User: The feature that stands out at this site is a tryptophan on a target loop, with a short hydrophobic strand following it. The target is a uracil-DNA glycosylase-like domain-containing protein from Sphingomonadaceae, and the starting binder is a nanobody. Here are both sequences.
Target: MTSIPNTTFADRVIDFYNSFEKFAWTDGELALVSPVGNERRQAAFEKFCHKFYHDNNDRVFCLGINPSRVRNSSTGVPYTDGFALENTCEIQNDFSKSRELSSIFFNKAVEHFGGAEEFYKSFYPGAVFPLSILSSKKYCNYYDSNVPEKVREMIPEMLQEQCKIGSNRRLIIIGSGDNAKHLGRLNDELGLFDWVEILEHPRYIMQYKSKDLETYLEKYVGVFKKAVGV
Starting binder: QVQLVESGGGSVQAGGSLRLSCAASGSILKILMMGWYRQAPGKQRELVAAILLGVFTAYADFVKGRFTISRDNAKNTVYLQMNSLKPEDTAVYYCKARARPEDLERGSYDYWGQGTQVTVSS

A model of the two together, with the target as the first chain:
Amino acid sequence: MTSIPNTTFADRVIDFYNSFEKFAWTDGELALVSPVGNERRQAAFEKFCHKFYHDNNDRVFCLGINPSRVRNSSTGVPYTDGFALENTCEIQNDFSKSRELSSIFFNKAVEHFGGAEEFYKSFYPGAVFPLSILSSKKYCNYYDSNVPEKVREMIPEMLQEQCKIGSNRRLIIIGSGDNAKHLGRLNDELGLFDWVEILEHPRYIMQYKSKDLETYLEKYVGVFKKAVGV
Amino acid sequence: QVQLVESGGGSVQAGGSLRLSCAASGSILKILMMGWYRQAPGKQRELVAAILLGVFTAYADFVKGRFTISRDNAKNTVYLQMNSLKPEDTAVYYCKARARPEDLERGSYDYWGQGTQVTVSS
């Protein structure tokens, strides 16, 4: 049986993550886990996608590193805890309303830009590596030295697949250190993006720059406006 | 236009072995995942084993090291080596692939084979 092609951005995002199913992918002590890999998170993610991505417009990609360790409190929506999902995104949910640092900062930036509806019509937040990475049961970033090269070897193909969701060839790199270094080099090789900006990661800002929060919010909003030409 | 063809099913005594194969054919740009699912009469279809991008594997808990999935990337073919077979393994085994066909610019789709019967006698 063949499937009829999906035409909306939402359908393509959902189809991309459906490729990873709802189980852990392993190789020895290495495990890869989908951020939307259970029924509860998948349902929330699909509701989010159908609310904000129900069109066929290409978007600016905002790529962080890889999903954090998946926890019972995780919503599956990038940079969006249960509080932000309810309040910024206006999606009722049963997730914990405890505030997560990256979600606090990112969703303040979304609100300062003009709110969730205005933001998500032009932007797609995601990650360079779309799965949570555990090595010997410890969470890792894809660029950590204890992560086998085979994980990084998947990134070119995974990034190309993500761009097929609906990239407008504009990229905001979330994470100014190793993420910017590796993704910048990868883009030089693949030519996927013609316009690139770099922003400090929300967690870094909240942990180390909280006295300068308004400056970083202005920077984020300024980059968002530049990305869409306003 | 994308087709999956399973082979290697059949009947075997408990403790025996079988090797299933599944070849993907047609106008295929990319295969993201291939794997095996099974369905016994009156039961839901369940994962047996899958391989992601030719590298990472997932196995159902009931496999317990008895089955091994592998992929020949050059031929778009996956294999399931089934050892120490039990009567409880009796089912129709289906191949699945998540792939992008050549006529699709964006996204990917799930494709299923027609299934191959595995019967394990006591």
């Amino acid at each position: 049986m063949t499937s009829i092609p999906n035409t909306t951005f939402a359908d393509r995002v959902i189809d991309f993550y459906n490729s990873f199913e709802k189980f852990a992918w392993t190789d020895g002590e290495l495990a890869l886990v989908s951020p939307v890999g259970n029924e509860r998170r998948q349902a929330a993610f699909e509701k989010f996608c159908h609310k904000f991505y129900h069109d066929n417009n290409d978007r600016v990609f905002c790529l962080g590193i890889n999903p954090s360790r998946v926890r019972n409190s995780s919503t599956g929506v990038p940079y969006t805890d249960g509080f932000a999902l309810e309040n910024t995104c206006e999606i009722q949910n049963d997730f914990s309303k405890s505030r997560e640092l990256s979600s606090i900062f990112f969703n303040k930036a979304v609100e300062h830009f003009g709110g969730a509806e205005e933001f998500y019509k032009s932007f797609y937040p995601g990650a360079v590596f779309p799965l949570s990475i555990l090595s010997s049961k410890k969470y890792c970033n894809y660029y950590d030295s204890n992560v086998p090269e085979k994980v990084r070897e998947m990134i070119p193909e995974m990034l190309q697949e993500q761009c097929k969701i609906g990239s407008n060839r504009r990229l905001i790199i979330i994470g100014s250190g190793d993420n910017a270094k590796h993704l910048g080099r990868l883009n030089d090789e693949l030519g996927l993006f013609d316009w690139v900006e770099i922003l400090e990661h929300p967690r870094y800002i909240m942990q180390y720059k909280s006295k300068d929060l308004e400056t970083y919010l202005e920077k984020y909003v300024g980059v968002f406006k530049k990305a869409v030409g306003v | 236009q994308v087709q999956l063809v399973e082979s290697g099913g059949g009947s075997v005594q408990a403790g025996g072995s079988l090797r299933l194969s599944c070849a993907a054919s047609g106008s295929i740009l990319k295969i993201l995942m291939m794997g095996w699912y099974r369905q016994a009469p009156g039961k839901q279809r369940e994962l047996v084993a899958a391989i992601l991008l030719g590298v990472f594997t997932a196995y159902a808990d009931f496999v317990k090291g008895r089955f091994t999935i592998s992929r020949d990337n050059a031929k778009n073919t996956v294999y399931l080596q089934m050892n120490s077979l039990k009567p409880e393994d009796t089912a129709v085994y289906y191949c699945k692939a998540r792939a992008r066909p050549e006529d699709l610019e964006r996204g990917s789709y799930d494709y299923w084979g027609q299934g191959t019967q595995v019967t394990v006698s006591s």
How does the binder meet that tryptophan?

Expert: In the model, binder residues Met33, Ala50, Leu52, Phe56 and Ala58 surround target Trp25. Phe56, in CDR2, also reaches target Leu30 and Leu32 on the strand and Met154 on a helix. CDR3 adds charge: binder Lys96, Arg98 and Arg100 pair with target Glu21, Asp15 and Glu161. Structures and outcomes here are all computed; none has been measured in a laboratory.

User: Start with the triple mutant Leu52Ile+Leu104Ile+Arg106His. In the baseline, Leu52 packs against target Phe20 and Trp25, Leu104 in CDR3 has no steady contact, and Arg106 lies along target Arg12 and Lys164 while pairing with Asp58. Is it expected to increase the affinity of the binder for the target?

Expert: No; a decrease is expected, so the baseline stays. Ile52 keeps both of its neighbors and Ile104 only grazes target Ser3. His106 loses the Asp58 salt bridge and most of its packing, probably because it is shorter and less firmly charged than arginine. That may explain the drop, but the mutations were not separated.

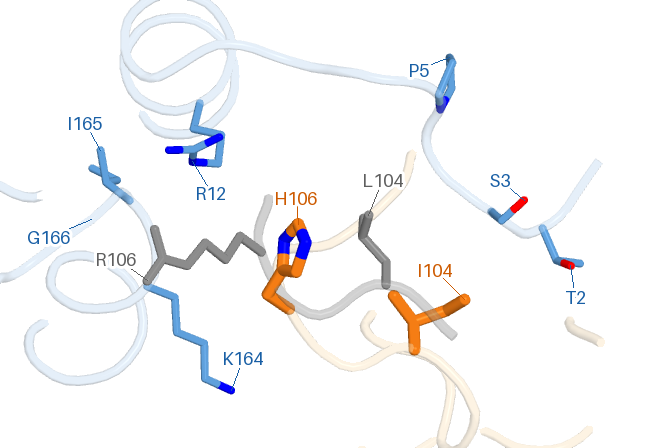
Close-up of Arg106His and Leu104Ile, with the old side chains in gray, the new ones in orange and target residues, including Pro5, Arg12 and Lys164, in blue. Throughout, dashed lines are the polar contacts of just the one model drawn; the description keeps to bonds found in a majority of the models.

User: Next, Tyr109Thr, near the end of CDR3. Tyr109 rests on target Ser3, Ile4 and Pro5. Would losing the aromatic ring help or hurt the interaction with the target?

Expert: Neither, really, by the prediction, and the baseline is unchanged. Thr109 has no steady contact with the target, being much smaller. The tyrosine's contacts with this end of the target therefore seem to contribute little.

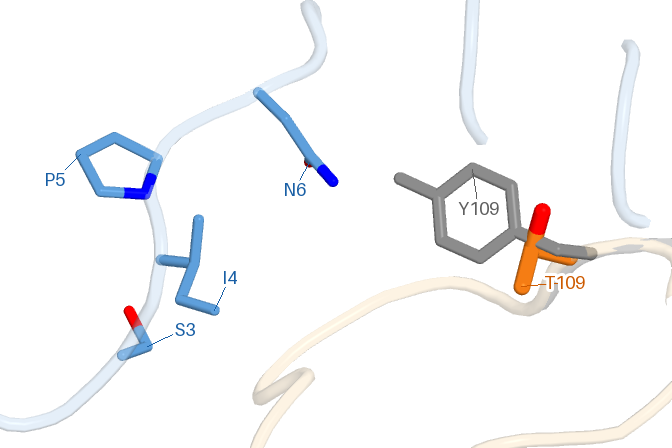
Close-up of Tyr109Thr, with target Ser3, Ile4 and Pro5 among the residues drawn.

User: Now Ala50Val in CDR2, where the small alanine sits against target Phe23 and Trp25. Choose one label: beneficial, detrimental or neutral.

Expert: Detrimental, as modelled; Ala50 stays. Val50 touches the same two aromatic residues, but nearby Met33 loses its hold on Trp25 and Phe56 lets go of Thr26. The likely reason is size: valine's extra bulk may crowd a tight spot.

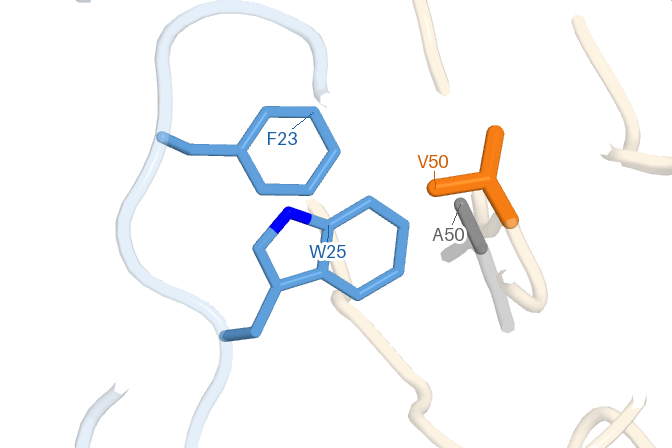
Close-up of Ala50Val beside target Phe23 and Trp25.

User: What about the mutant Leu52Trp+Thr57Ser+Leu104Phe? Leu52 packs on target Phe20 and Trp25, Thr57 shares a backbone-to-backbone hydrogen bond with Thr26, and Leu104 has no steady partner. Is the interaction likely to be reinforced?

Expert: No, it is likely undermined, and the baseline stands. Trp52 actually gains target Met154 and Met158, Ser57 keeps the backbone bond, and Phe104 only brushes Pro5. Meanwhile Arg98 loses its salt bridge with Asp15. Perhaps the bulky tryptophan disturbs its surroundings, but no single mutation can be blamed.

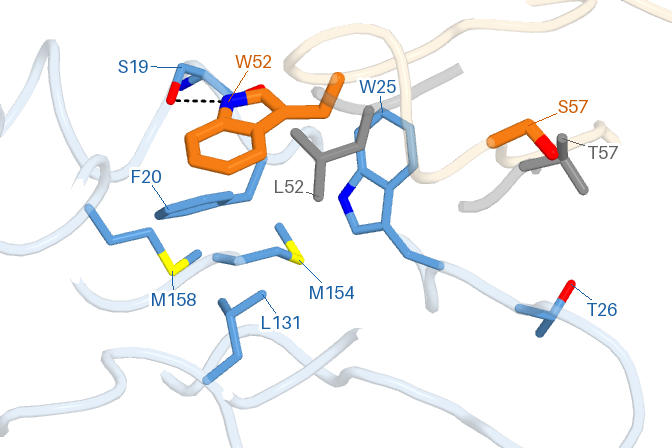
Close-up of Leu52Trp and Thr57Ser, with target Phe20, Trp25, Thr26, Met154 and Met158 among the residues drawn.

User: Then Met33Val in CDR1. Met33 lies against target Glu21 and Trp25. What's that likely to do to binding?

Expert: Likely enhance it, so Val33 joins the baseline. It keeps Trp25 and drops Glu21, while Leu52 gains Met154 and Leu53 gains Glu157. Lys30 loses its salt bridge with Glu157, so the tally is mixed. A shorter, less flexible side chain may simply fit better here.

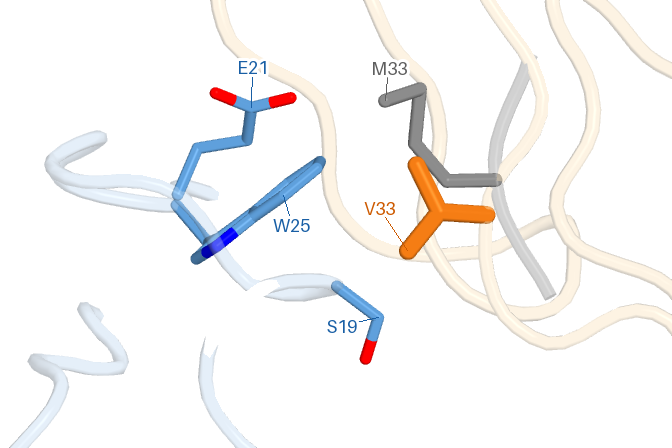
Close-up of Met33Val, with target Ser19, Glu21 and Trp25.

User: On that new baseline, consider Phe56Trp. Phe56 touches target Trp25, Thr26, Asp27, Leu30, Leu32, Val151 and Met154. Is a larger aromatic expected to increase affinity?

Expert: No; a decrease is expected, and Phe56 is kept. Trp56 touches all the same residues, so the contact list doesn't explain the loss. One inference is that the pocket has little room for a bigger ring system.

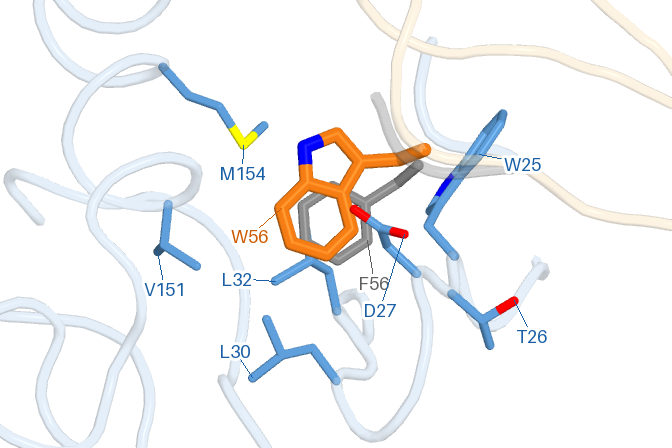
Close-up of Phe56Trp, with target Trp25, Leu30, Leu32 and Met154 among the residues drawn.

User: And Phe56Tyr, at the same position with the same neighbors? It is nearly the same size as phenylalanine, with one added hydroxyl. Help or hurt?

Expert: Hurt, and badly, according to the prediction; Phe56 remains. Tyr56 holds Trp25, Asp27, Leu32 and Met154 but loses Thr26, Leu30 and Val151. The polar hydroxyl is probably unwelcome among such hydrophobic neighbors.

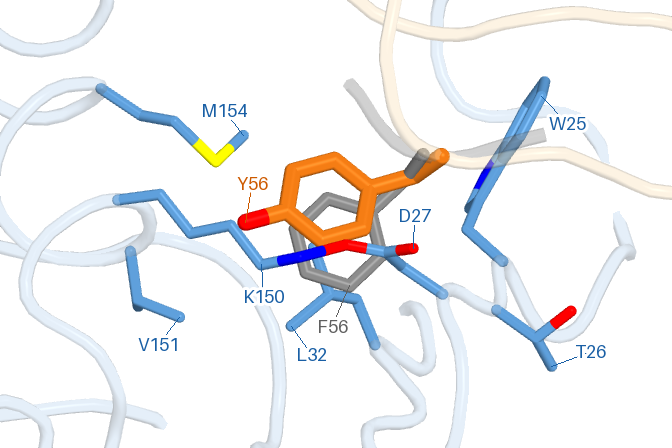
Close-up of Phe56Tyr, with target Trp25, Asp27, Leu32 and Met154 among the residues drawn.

User: Turn to Gly107Leu in CDR3. Gly107 has no side chain; its backbone hydrogen-bonds with the backbone of target Lys164. Which label fits: beneficial, detrimental or neutral?

Expert: Beneficial, the model says, and Leu107 is carried forward. It gives up the Lys164 bond but packs on target Thr7, Asp11, Arg12 and Asp15. The gain plausibly comes from having a side chain to fill space where glycine had none.

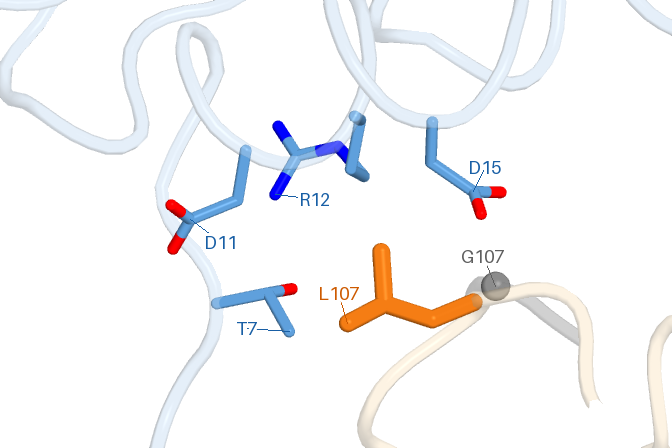
Close-up of Gly107Leu, the old binder laid onto the new pose, with target Thr7, Asp11, Arg12 and Asp15.

User: Now Leu32Ile+Leu52Gly+Ser108Gly. At this stage Leu32 in CDR1 packs on target Phe20 and Glu157, Leu52 on Phe20, Trp25 and Met154, and Ser108 bonds to Asp15 through both backbone and side chain. Is the interaction likely to be reinforced?

Expert: No, it is likely undermined, so none of the three is kept. Ile32 merely grazes Ser19, Gly52 barely meets Trp25, and Gly108 retains only its backbone bond. Lost side-chain contact is the probable cause, though the mutant can't say which loss matters most.

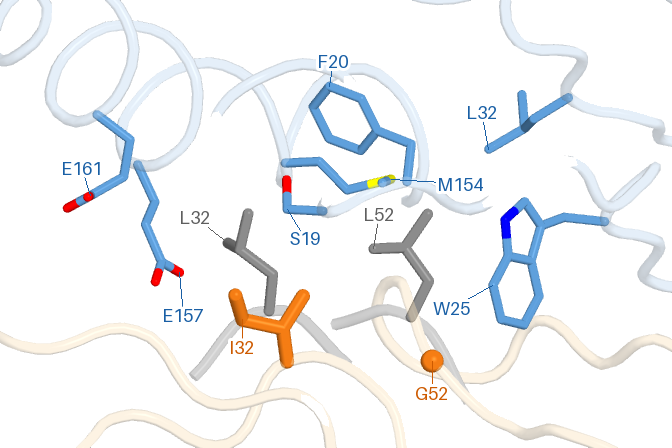
Close-up of Leu52Gly and Leu32Ile, with target Ser19, Phe20, Trp25, Met154 and Glu157 among the residues drawn.

User: Position 32 again, in Leu32Phe+Glu102Leu+Glu105Asn. Leu32 still packs on Phe20 and Glu157, Glu102 has no steady contact, and Glu105 makes a backbone hydrogen bond to target Thr7. What's this likely to do to binding?

Expert: Likely enhance it, and all three mutations enter the baseline. Phe32 spreads over target Phe16, Phe20, Glu157, Met158 and Glu161. Leu102 still touches nothing steadily, while the Asn105 side chain hydrogen-bonds to the backbone of Asn6. Phenylalanine's larger hydrophobic surface is a likely contributor, but credit can't be assigned within the trio.

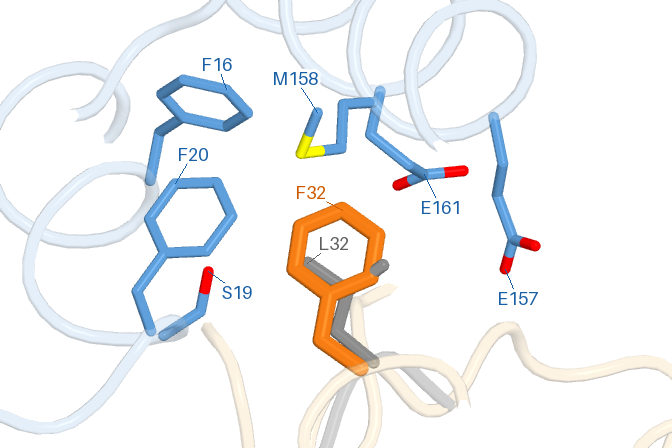
Close-up of Leu32Phe, with target Phe16, Phe20, Glu157, Met158 and Glu161 among the residues drawn.

User: Back to Phe56, which now also touches target Ala31. Is Phe56Ile, with no ring at all, expected to increase affinity?

Expert: No; no change is expected, and the baseline keeps Phe56. Ile56 still packs on Trp25, Thr26, Asp27, Leu30 and Leu32, though it loses Ala31, Val151 and Met154. Being hydrophobic and compact may be enough here, ring or not.

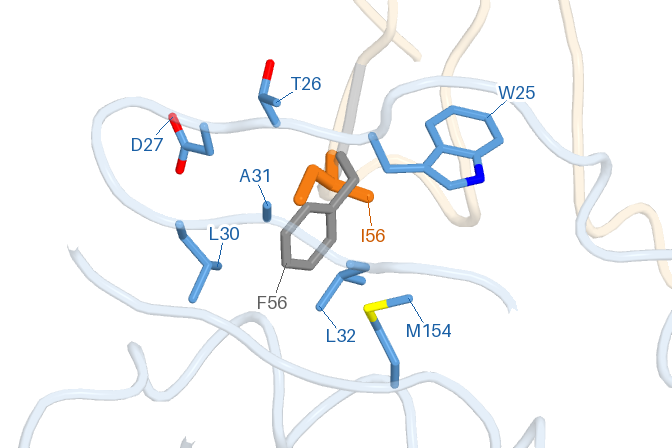
Close-up of Phe56Ile, with target Trp25, Leu30, Leu32 and Met154 among the residues drawn.

User: Then try Phe56Ile together with Leu53Phe and Leu104Pro. Leu53 packs on target Met154, Glu157 and Met158; Leu104 now packs on Pro5 and Arg12 and has a backbone hydrogen bond to Thr7. Help or hurt?

Expert: Hurt, by a large predicted margin; the baseline holds. The binder's pose shifts, Phe53 loses Glu157, and Pro104 loses all steady contact. Proline has no backbone N-H to offer a hydrogen bond, which may matter. Since Phe56Ile alone looks neutral, suspicion falls on the other two mutations or on the combination.

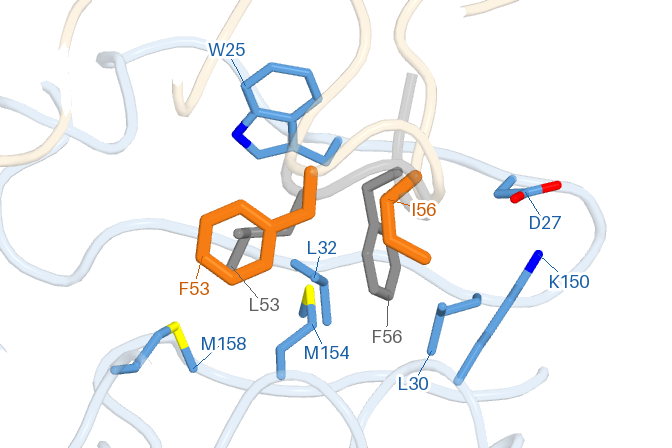
Close-up of Phe56Ile and Leu53Phe, with target Trp25, Leu32, Met154 and Met158 among the residues drawn.

User: Next, Ile51Tyr+Thr57Phe+Leu107Arg. Ile51 only skims target Trp25, Thr57 has its backbone pairing with Thr26, and Leu107 packs on Thr7, Asp11, Arg12 and Asp15. Your label?

Expert: Detrimental, strongly so in the prediction, and nothing is kept. Tyr51 and Phe57 preserve the old contacts, but Arg107 only skims Thr7 and Asp15. Phe32 also loses Glu157 and Met158. Replacing a hydrophobic side chain with a charged one is a plausible cause, though the other two mutations aren't cleared.

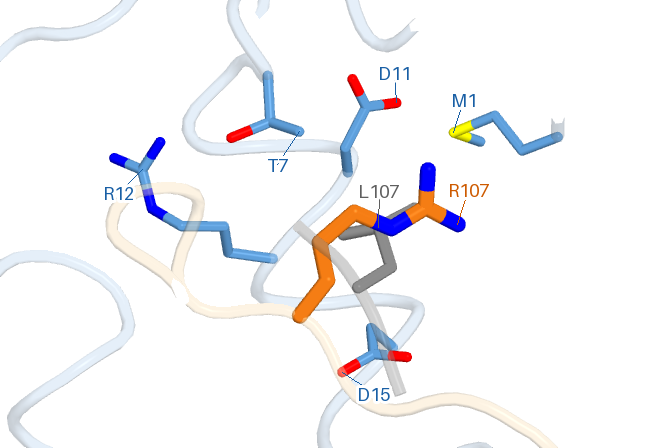
Close-up of Leu107Arg, with target Thr7, Asp11, Arg12 and Asp15 among the residues drawn.

User: Last, Asn105Asp. The Asn105 side chain hydrogen-bonds to the backbone of target Asn6 and packs against that residue. Would a negative charge reinforce the interaction?

Expert: Probably not; it is likely left as is, and Asn105 stays. Asp105 keeps the same hydrogen bond and packing. The two side chains are similar in size, and the added charge seems to make little difference.

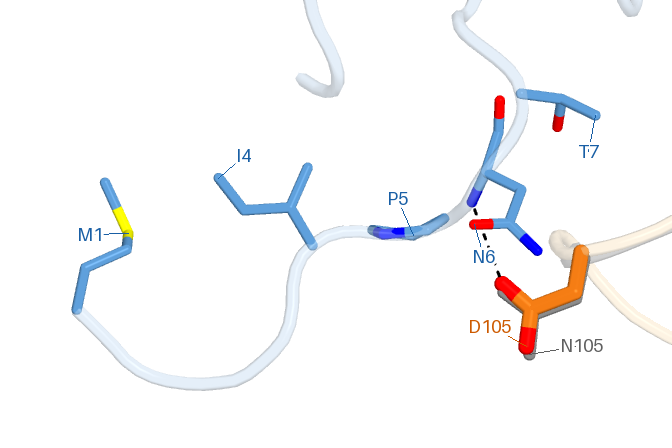
Close-up of Asn105Asp, with target Pro5, Asn6 and Thr7 among the residues drawn.

User: So which design comes out best?

Expert: The one carrying Leu32Phe, Met33Val, Glu102Leu, Glu105Asn and Gly107Leu, predicted to be far better than the start.
Final binder: QVQLVESGGGSVQAGGSLRLSCAASGSILKIFVMGWYRQAPGKQRELVAAILLGVFTAYADFVKGRFTISRDNAKNTVYLQMNSLKPEDTAVYYCKARARPLDLNRLSYDYWGQGTQVTVSS

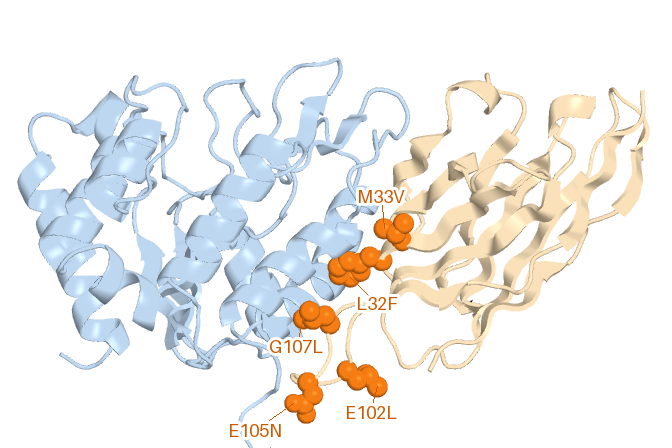
The whole final complex, target pale blue and binder pale orange, with side chains that differ from the start as orange spheres.

User: What does this target want from a binder?

Expert: The predictions favor a hydrophobic center with charged partners around it. At position 56, facing target Trp25, Leu30 and Leu32, use phenylalanine or isoleucine; avoid tyrosine above all, and tryptophan too. Position 50 should stay as small as alanine, and 33 prefers valine to methionine. Keep leucine at 52: isoleucine, tryptophan and glycine all appear in weaker mutants, though always in company. Leucine is also the safer choice at 53, on the same evidence from a single combination.

Position 32 appears to suit phenylalanine, which spans target Phe20 and Met158, but that too rests on combined mutations. At 107, leucine beats glycine on its own, while arginine appears only in a poor combination. Leave 104 as leucine, and avoid proline there as a precaution. Asparagine and aspartate look interchangeable at 105, and position 109 tolerates threonine.

Finally, keep the positive charges of Lys96, Arg98 and Arg100, which face target Glu21, Asp15 and Glu161 in the final model. No mutant tests them, so that advice rests on the contacts alone.